# Side-chain swaps in an antibody Fv modelled against cysteine-rich KTR

The target was cysteine-rich KTR from Lachnoanaerobaculum, possibly a single domain of the protein.

Target sequence: MERKEENKIYSMPLLKNIGLQAVGKKGWKLTQCPVCGCKCFETPQARVLRDLKYVGMCTECMLRKRFCNKGVSNAN

Starting Fv, with VH and VL each numbered sequentially: VH: QVQLVQSGAEVKKPGSSVKVSCKASGYTFRDYGIHWVRQAPGQGLEWIGWIELKYGMLEYNEKFKGKATITADESTNTAYMELSSLRSEDTAVYYCARKYTGFILDYWGQGTLVTVSS VL: DIQMTQSPSTLSASVGDRVTITCRSSQSIYLSDGISSVEWYQQKPGKAPKLLIYKASNLQSGVPARFSGSGSGTEFTLTISSLQPDDFATYYCFQGSERPATFGQGTKVEVK

A model of the two together, with the target as the first chain:
């Protein structure tokens, strides 16, 4: 399978890290991470990237993906 | 056609362990998470945890940390859950289920009854 | 932890009845535009649960149109517009946006 989509990903900040005050921030939308289901924010920049067909995920999932790309496939 | 087939029923003594398998077919195994859910006799559903190889996800309900160990083997398209130090209250049907986007459980295995009795 | 409390716990109904099951969350399950990530599952005796409704109101493929879901925030409903013999089962609501993910205690729909 292809590895090209690794270069077309974007991250979304988590609600638990940012806080509820960002719910009213202009252009920020509270959504659910497609990978882990946790609440995160789609920022205006993230929306542009989504429209360009980039793959989105929360910042925690993004960090985990980086480590998984080193060939570690086993669960612990 | 997505299918999850679980291992057969187990009867265990208190203090022993059991390992339940969940073999997936009909999709690319590493691309979807597998959840484990239990149902004690006459009771509701309770989420145990989940694993997804593509993103290195492994997460447990705090209630089951130390009780359940979830693993997966991509070469056989099989997820596993091991329960340790079995007690009678661990008697339940254990289900695996595939995670679709977010936390949606779109396909379920048939369930594995684990009975713990002396 | 978010508790998902269903009512009623047991419901006796006849074929053709309109059935409504309610699920209340102990905290708001809320996304922008009022969309909530709450699922409904159907379980028949001796069988695995089956997904009916996702994101509160979206009907899963292959599920009959007599099933519908609604609600947002803390209140969610599953409605069966005209109960059929195949619909006698236990129904569970579920949330996975807050950890730990939790199910409601279930609502058993039985023949009257």
């Amino acid at each position: 399978m292809e590895r090209k989509e690794e270069n077309k990903i974007y991250s979304m900040p988590l609600l638990k890290n940012i806080g509820l005050q960002a719910v009213g921030k202009k252009g920020w939308k509270l959504t659910q991470c497609p990978v882990c289901g946790c609440k995160c924010f789609e920022t205006p920049q993230a929306r542009v990237l989504r429209d360009l067909k980039y793959v989105g995920m929360c910042t925690e999932c993004m960090l985990r993906k980086r480590f998984c790309n080193k060939g570690v496939s086993n669960a612990n | 056609q997505v299918q999850l087939v679980q291992s057969g029923a187990e009867v265990k003594k208190p203090g022993s362990s059991v390992k339940v398998s969940c073999k997936a077919s009909g999709y690319t195994f590493r691309d979807y998470g597998i959840h484990w859910v239990r149902q004690a006799p006459g009771q509701g559903l309770e989420w145990i945890g989940w694993i997804e190889l593509k993103y290195g996800m492994l997460e447990y309900n705090e209630k089951f940390k130390g009780k359940a160990t979830i693993t997966a083997d991509e070469s056989t398209n099989t997820a596993y859950m091991e329960l340790s130090s079995l007690r009678s209250e661990d008697t339940a049907v254990y289900y695996c289920a595939r995670k679709y986007t977010g936390f949606i459980l779109d396909y379920w295995g048939q369930g594995t009854l684990v009975t713990v009795s002396s | 932890d978010i508790q998902m409390t269903q009512s009623p716990s047991t419901l006796s109904a006849s074929v053709g009845d309109r059935v409504t099951i309610t699920c209340r969350s102990s905290q708001s399950i809320y996304l922008s535009d009022g969309i909530s990530s709450v699922e409904w599952y159907q379980q028949k005796p001796g069988k695995a649960p089956k997904l009916l409704i996702y994101k509160a109101s979206n009907l899963q493929s292959g599920v009959p149109a007599r099933f519908s879901g609604s609600g947002s925030g803390t209140e969610f409903t599953l409605t069966i517009s005209s109960l059929q013999p195949d619909d006698f089962a236990t129904y569970y609501c579920f949330q996975g946006s807050e950890r730990p993910a939790t199910f409601g205690q279930g609502t058993k729909v039985e023949v009257k």

All structures and binding outcomes are computed predictions, and none was tested experimentally.

## 1. VH M57L and K99Q

The first design combined M57L in CDR-H2 with K99Q in CDR-H3. The starting Fv had no reliable pose, so neither original residue had assignable contacts. The pair was predicted to impair binding. The pose remained uncertain, leaving no structural explanation, and the starting sequence was kept.

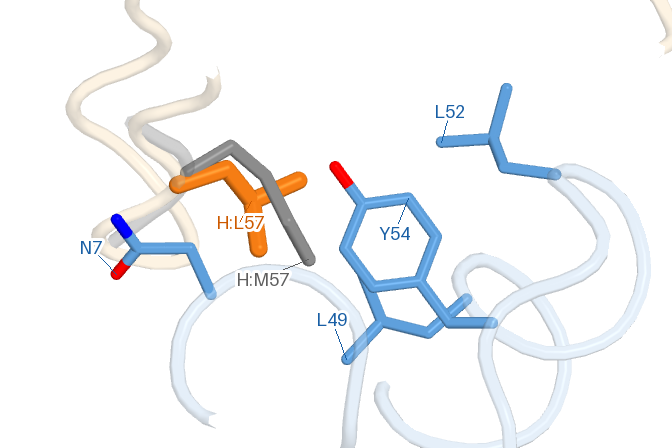
VH M57L near target L49, L52 and Y54, with the old binder overlaid on the new pose, the old side chain gray, the new one orange and target residues blue. Each close-up shows one of several predicted models, with close polar atoms joined by dashes; only those that persist from model to model count as bonds in the text.

## 2. VH L53I and L58M

Two CDR-H2 leucines, also without assignable contacts, were replaced by other hydrophobic residues in L53I and L58M. These swaps were predicted to be harmful and were dropped. The Fv still had no dependable placement from which to infer a cause.

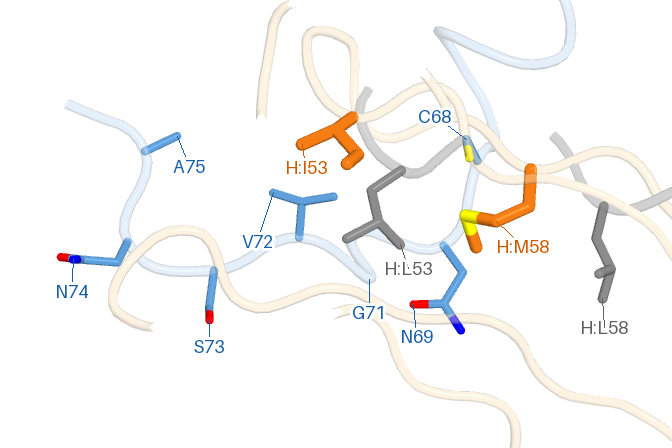
VH L58M and L53I with target residues C68, N69 and G71 to A75.

## 3. VL V38L

V38L lengthened a CDR-L1 side chain by one carbon, at a position whose contacts were as yet undefined. The swap was predicted to be advantageous, and this became the best design so far. A pose now emerged, although VL L38 made no consistent contact with the target. Its effect was probably indirect, perhaps through the shape of the loop.

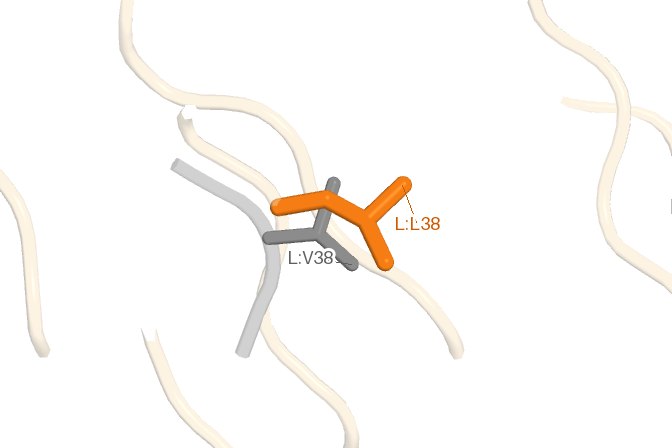
VL V38L, with no target residue close enough to be drawn.

## 4. VH Y55H with VL S28L and S37L

Y55H replaced a CDR-H2 tyrosine that lay against target V35, M57 and K65. In CDR-L1, S28L changed a serine whose backbone hydrogen-bonded to target K39, and S37L one that grazed target Q32. Together they were predicted to be severely damaging and were discarded. The pose became unreliable. A smaller, more polar ring may have covered the hydrophobic patch poorly, or the leucines may have crowded polar neighbours.

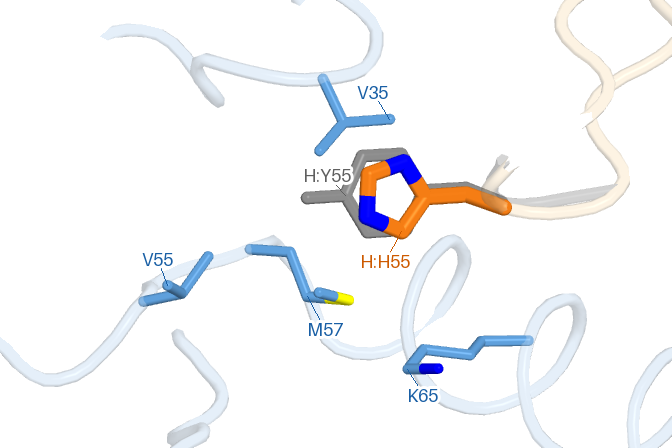
VH Y55H overlaid on the earlier pose, with target V35, V55, M57 and K65.

## 5. VH L58Y and G102V with VL L31V

This design combined VH L58Y, VH G102V and VL L31V. The backbone of VH L58 had hydrogen-bonded to target R64, and that of VH G102 to the backbone of target P34. VL L31 had rested on the target strand at L30, T31 and Q32. Predicted binding was impaired, and the swaps were not retained. No credible pose remained. A branched valine may have disturbed the close backbone approach that glycine allowed, though any of the three swaps could have contributed.

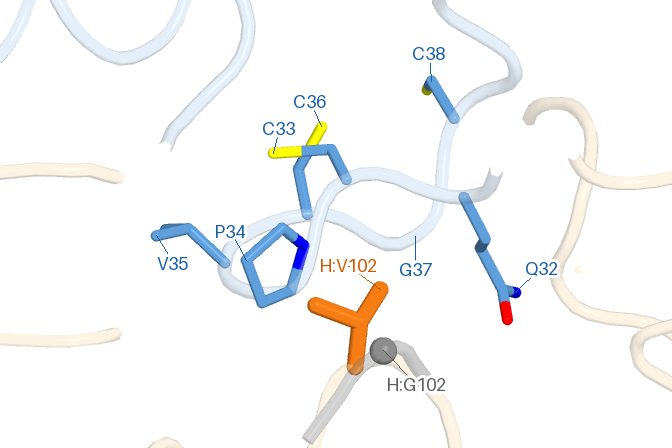
VH G102V overlaid on the earlier pose, with target Q32 to C38.

## 6. VH G102K and VL S32Y

G102K altered the same CDR-H3 glycine, the backbone partner of target P34. S32Y replaced a CDR-L1 serine that touched target K29 and L30 and bonded to the L30 backbone through both its own backbone and its hydroxyl. The combination was predicted to be highly harmful and was set aside. The model no longer settled on a pose. Both swaps added bulk where the main chains met, which plausibly held them apart.

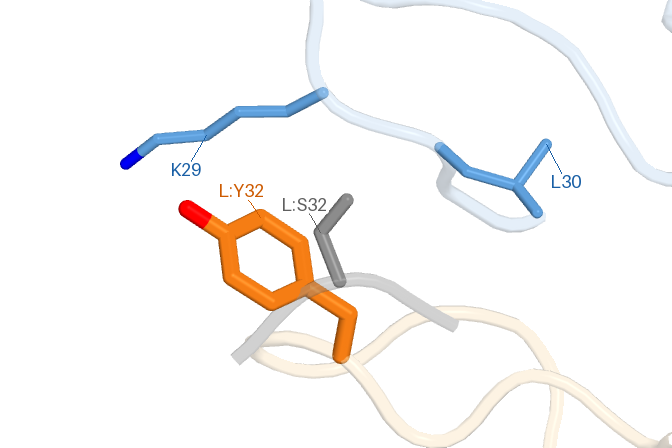
VL S32Y overlaid on the earlier pose, with target K29 and L30.

## 7. VH F103Y and VL D33N

F103Y added a hydroxyl to the CDR-H3 ring that lay against target C36, while D33N neutralised the CDR-L1 aspartate that formed a salt bridge with target K29. Although chemically modest, the swaps were predicted to impair binding sharply, and both were dropped. The pose could not be recovered. Losing the charge pair, burying a hydroxyl at a nonpolar contact, or both could account for this.

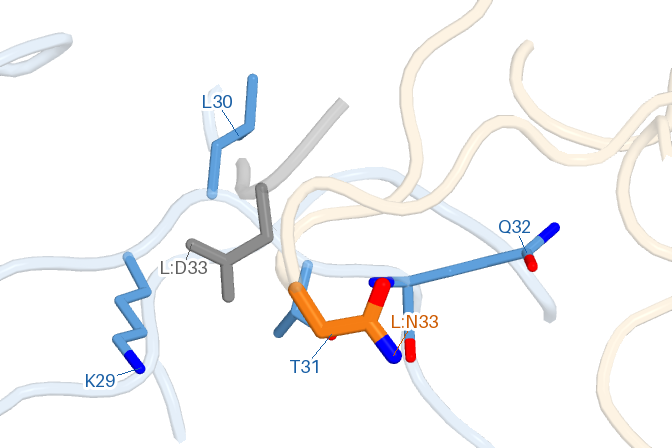
VL D33N overlaid on the earlier pose, with target K29 to Q32.

## 8. VL L31Y

L31Y alone put an aromatic ring in place of the leucine lying across target L30, T31 and Q32. It was predicted to be damaging, so leucine stayed. The new pose was too uncertain to define contacts. The larger, more rigid tyrosine presumably fitted this strand less well.

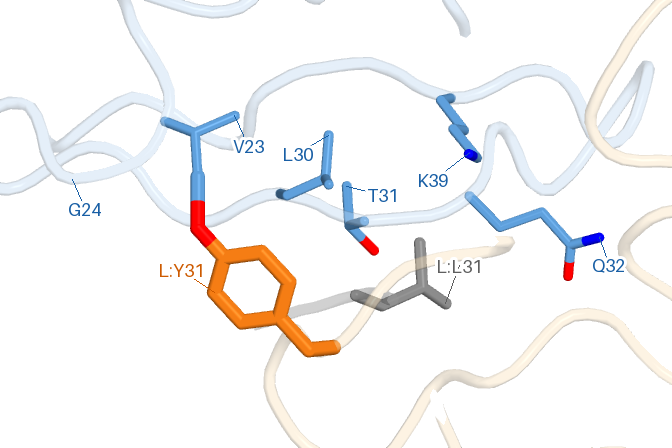
VL L31Y with target V23, G24, L30 to Q32 and K39.

## 9. VH Y32H and E52L

Y32H changed a CDR-H1 residue with no consistent target contact, and E52L a CDR-H2 glutamate that only brushed target V35. The pair was predicted to improve binding substantially and became the best design so far.

The new residues touched the target no more than the old ones had, but their neighbours gained contacts. VH Y55 formed a main-chain hydrogen bond with target R66 and met target F67, while VH M57 settled against target K65. Removing a charge beside hydrophobic V35 may have let CDR-H2 seat better, although the two swaps were not tested separately.

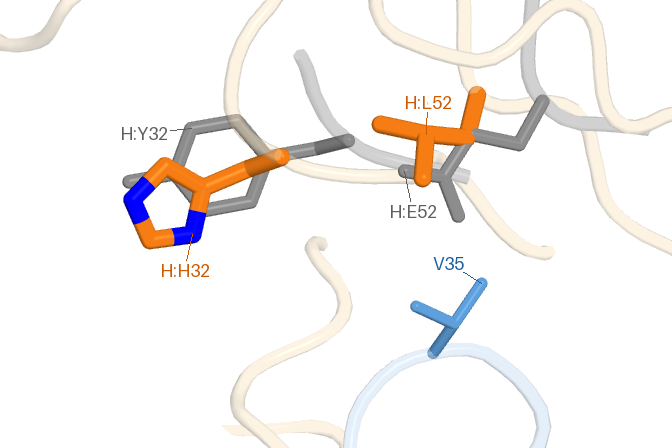
VH E52L and Y32H with target V35.

## 10. VL L31V and S32D

L31V shortened the leucine spanning target L30 to Q32. S32D charged the adjacent serine, which touched target K29 and L30 and hydrogen-bonded to the L30 backbone. The design was predicted to impair binding and was not carried forward.

Each new residue touched only target L30. The serine's hydrogen bonds disappeared, as did the salt bridge from VL D33 to target K29, while VH L58 picked up a contact with target N76. Valine probably reached too little of the strand, and aspartate could not donate a hydrogen bond as the serine hydroxyl could.

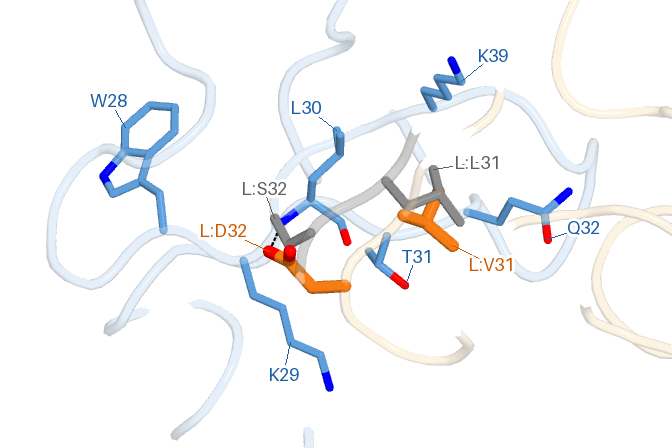
VL S32D and L31V with target W28 to Q32 and K39.

## 11. VL I29L, K55H and E98D

The swaps I29L, K55H and E98D fell in CDR-L1, CDR-L2 and CDR-L3, respectively. VL I29 had marginal contact with target K39, VL K55 had marginal contact with target Q32, and VL E98 formed a salt bridge with K39. The set was predicted to be helpful, and all three entered the best design so far.

VL H55 now hydrogen-bonded to target Q32, VL D98 kept the salt bridge with a shorter side chain, and VL L29 remained peripheral. The new hydrogen bond was a plausible source of the gain, but its contribution was not isolated.

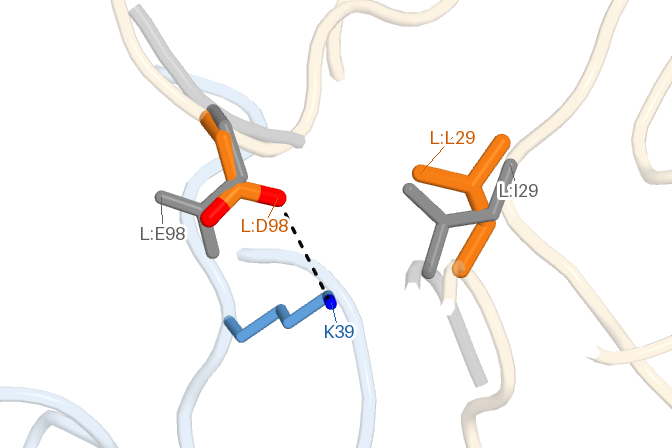
VL E98D and I29L with target K39.

## 12. VL S32R and S97N

S32R replaced the serine bonded to the target L30 backbone, and S97N enlarged a CDR-L3 serine that sat against target Q32 and K39. These swaps were predicted to be strongly damaging and were rejected.

VL R32 touched target K29 and made a main-chain bond with L30, but the hydroxyl bond was gone. VL N97 touched only target K39. In addition, VL L31 lost target L30 and VL D98 lost its salt bridge. The larger side chains apparently dislodged their neighbours, and arginine beside K29 may have added charge repulsion.

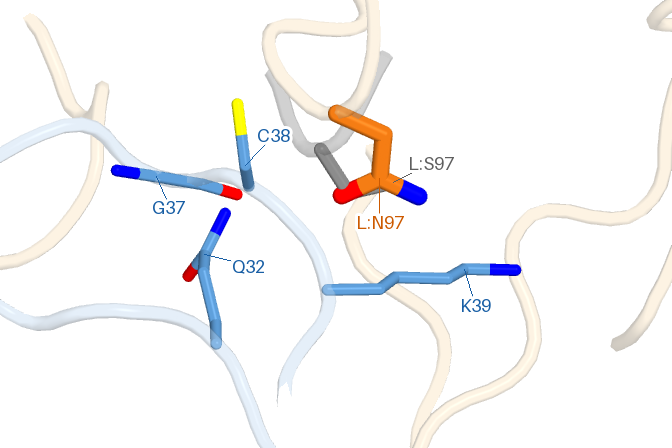
VL S97N with target Q32 and G37 to K39.

## 13. VH L53M with VL L31Y and D98Y

VH L53M changed a residue with no lasting target contact. It was joined by VL L31Y, at the leucine on target L30 to Q32, and VL D98Y, at the acidic partner of target K39. The design was predicted to be very harmful and was discarded. It had no trustworthy pose. L31Y had already been unfavourable alone, and removing the charge opposite K39 probably compounded the problem.

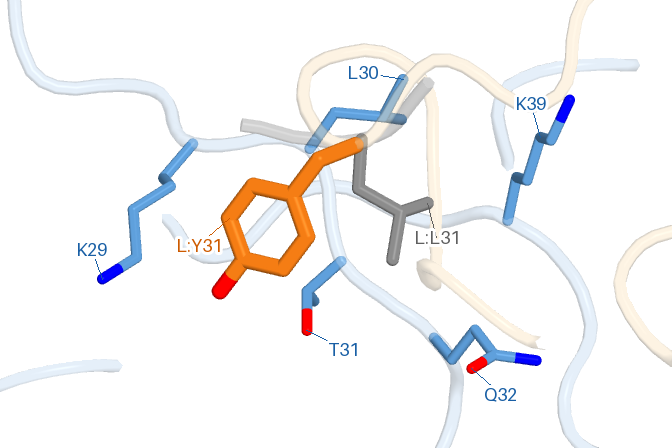
VL L31Y overlaid on the earlier pose, with target K29 to Q32 and K39.

## 14. VL L31S

L31S placed a small polar residue where leucine had covered target L30, T31 and Q32. This single swap was predicted to impair binding severely, and leucine was again kept. The model lost its defined pose. Taken with the tyrosine and valine designs, this suggested that the site needed both the hydrophobicity and the particular size of leucine.

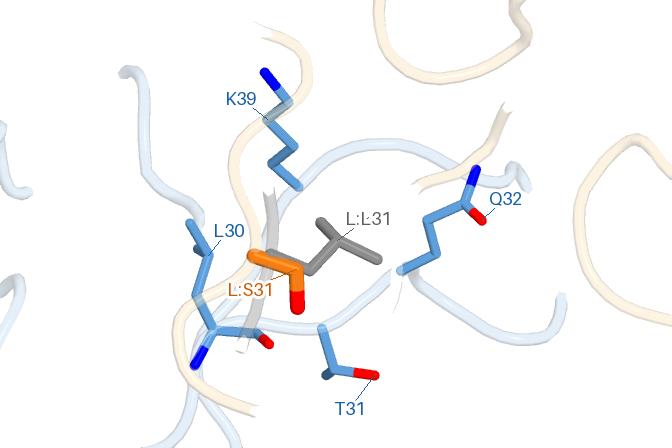
VL L31S overlaid on the earlier pose, with target L30 to Q32 and K39.

## 15. VH K99W and VL S97E

K99W replaced a CDR-H3 lysine that lay against target V35 and hydrogen-bonded to the backbone of target P34 and V35. S97E replaced the serine next to target Q32 and K39. A large loss of binding was predicted, and neither swap was kept. No dependable pose was found. Tryptophan could hardly reproduce the bonds of a flexible amine to the loop carbonyls, and glutamate, like asparagine before it, may have been too large for VL position 97.

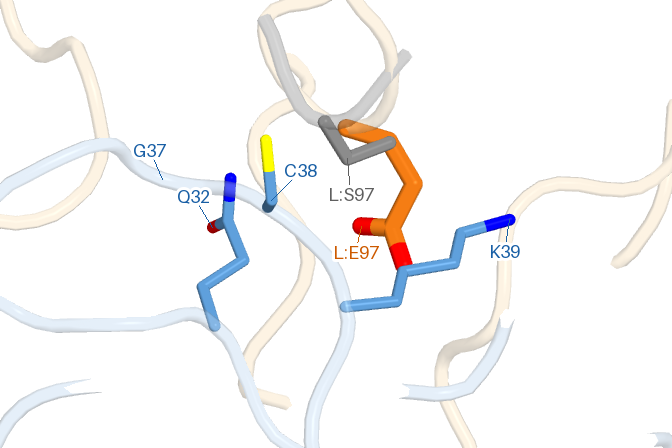
VL S97E overlaid on the earlier pose, with target Q32 and G37 to K39.

## 16. VH L52Y and VL L29Y

VH L52Y and VL L29Y introduced tyrosines where leucines had only skimmed target V35 and K39, respectively. The pair was predicted to be harmful and was not adopted.

Each ring made fuller contact with its target residue, but the pose shifted. VH W50 lost target V35, and VH M57 lost target V35 and C61. The added bulk seemed to gain local packing at the expense of established hydrophobic contacts.

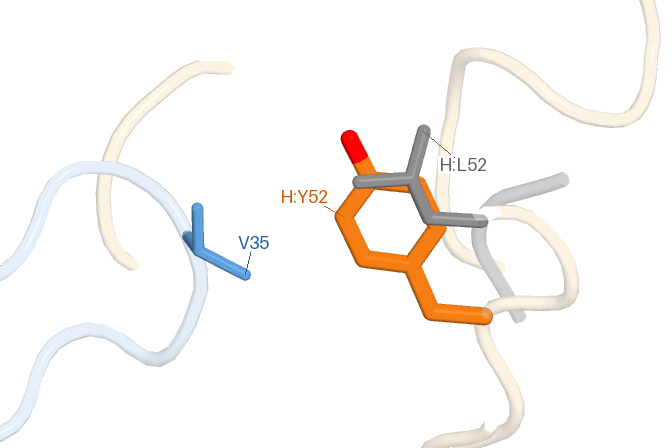
VH L52Y with target V35.

## Final design and interface preferences

The best design overall was design 11, carrying VH Y32H and E52L with VL I29L, V38L, K55H and E98D. Its predicted binding was much better than that of the starting Fv, although the modelled interface was only moderately confident.

Final sequence: VH: QVQLVQSGAEVKKPGSSVKVSCKASGYTFRDHGIHWVRQAPGQGLEWIGWILLKYGMLEYNEKFKGKATITADESTNTAYMELSSLRSEDTAVYYCARKYTGFILDYWGQGTLVTVSS VL: DIQMTQSPSTLSASVGDRVTITCRSSQSLYLSDGISSLEWYQQKPGKAPKLLIYHASNLQSGVPARFSGSGSGTEFTLTISSLQPDDFATYYCFQGSDRPATFGQGTKVEVK

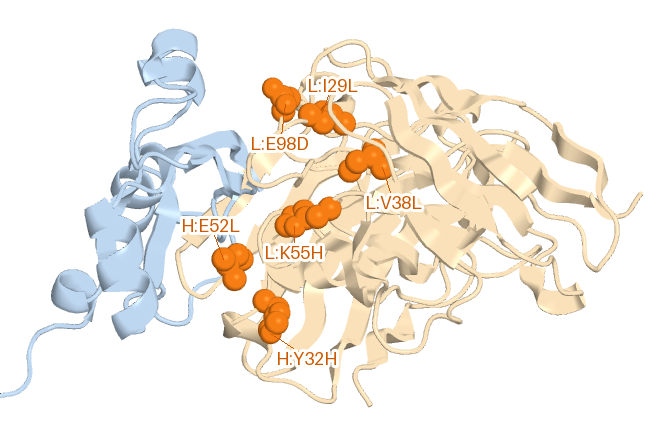
The final complex, with the target pale blue, the binder pale orange and side chains that differ from the start shown as orange spheres.

On VH, the predictions favoured hydrophobic cover for the target's P34 to C36 loop, supplied by W50, Y55, M57 and F103. VH Y55 and M57 also reached the target helix at K65, and the VH L58 backbone bonded to target R64. VH K99 and G102 supplied hydrogen bonds to the loop backbone, as did VL R99.

On VL, they favoured leucine at 31 against target L30 to Q32, and small serines at 32 and 97. Acidic D33 and D98 paired with target K29 and K39, and H55 offered a hydrogen bond to target Q32. Leucine was also preferred at VL 38, outside the contact surface.

The changes to avoid, according to the predictions, were bulk at close backbone contacts, loss of either acidic partner, and large rings at peripheral positions. Most of these preferences came from combined swaps, and only those at VL 31 and 38 were established by single ones.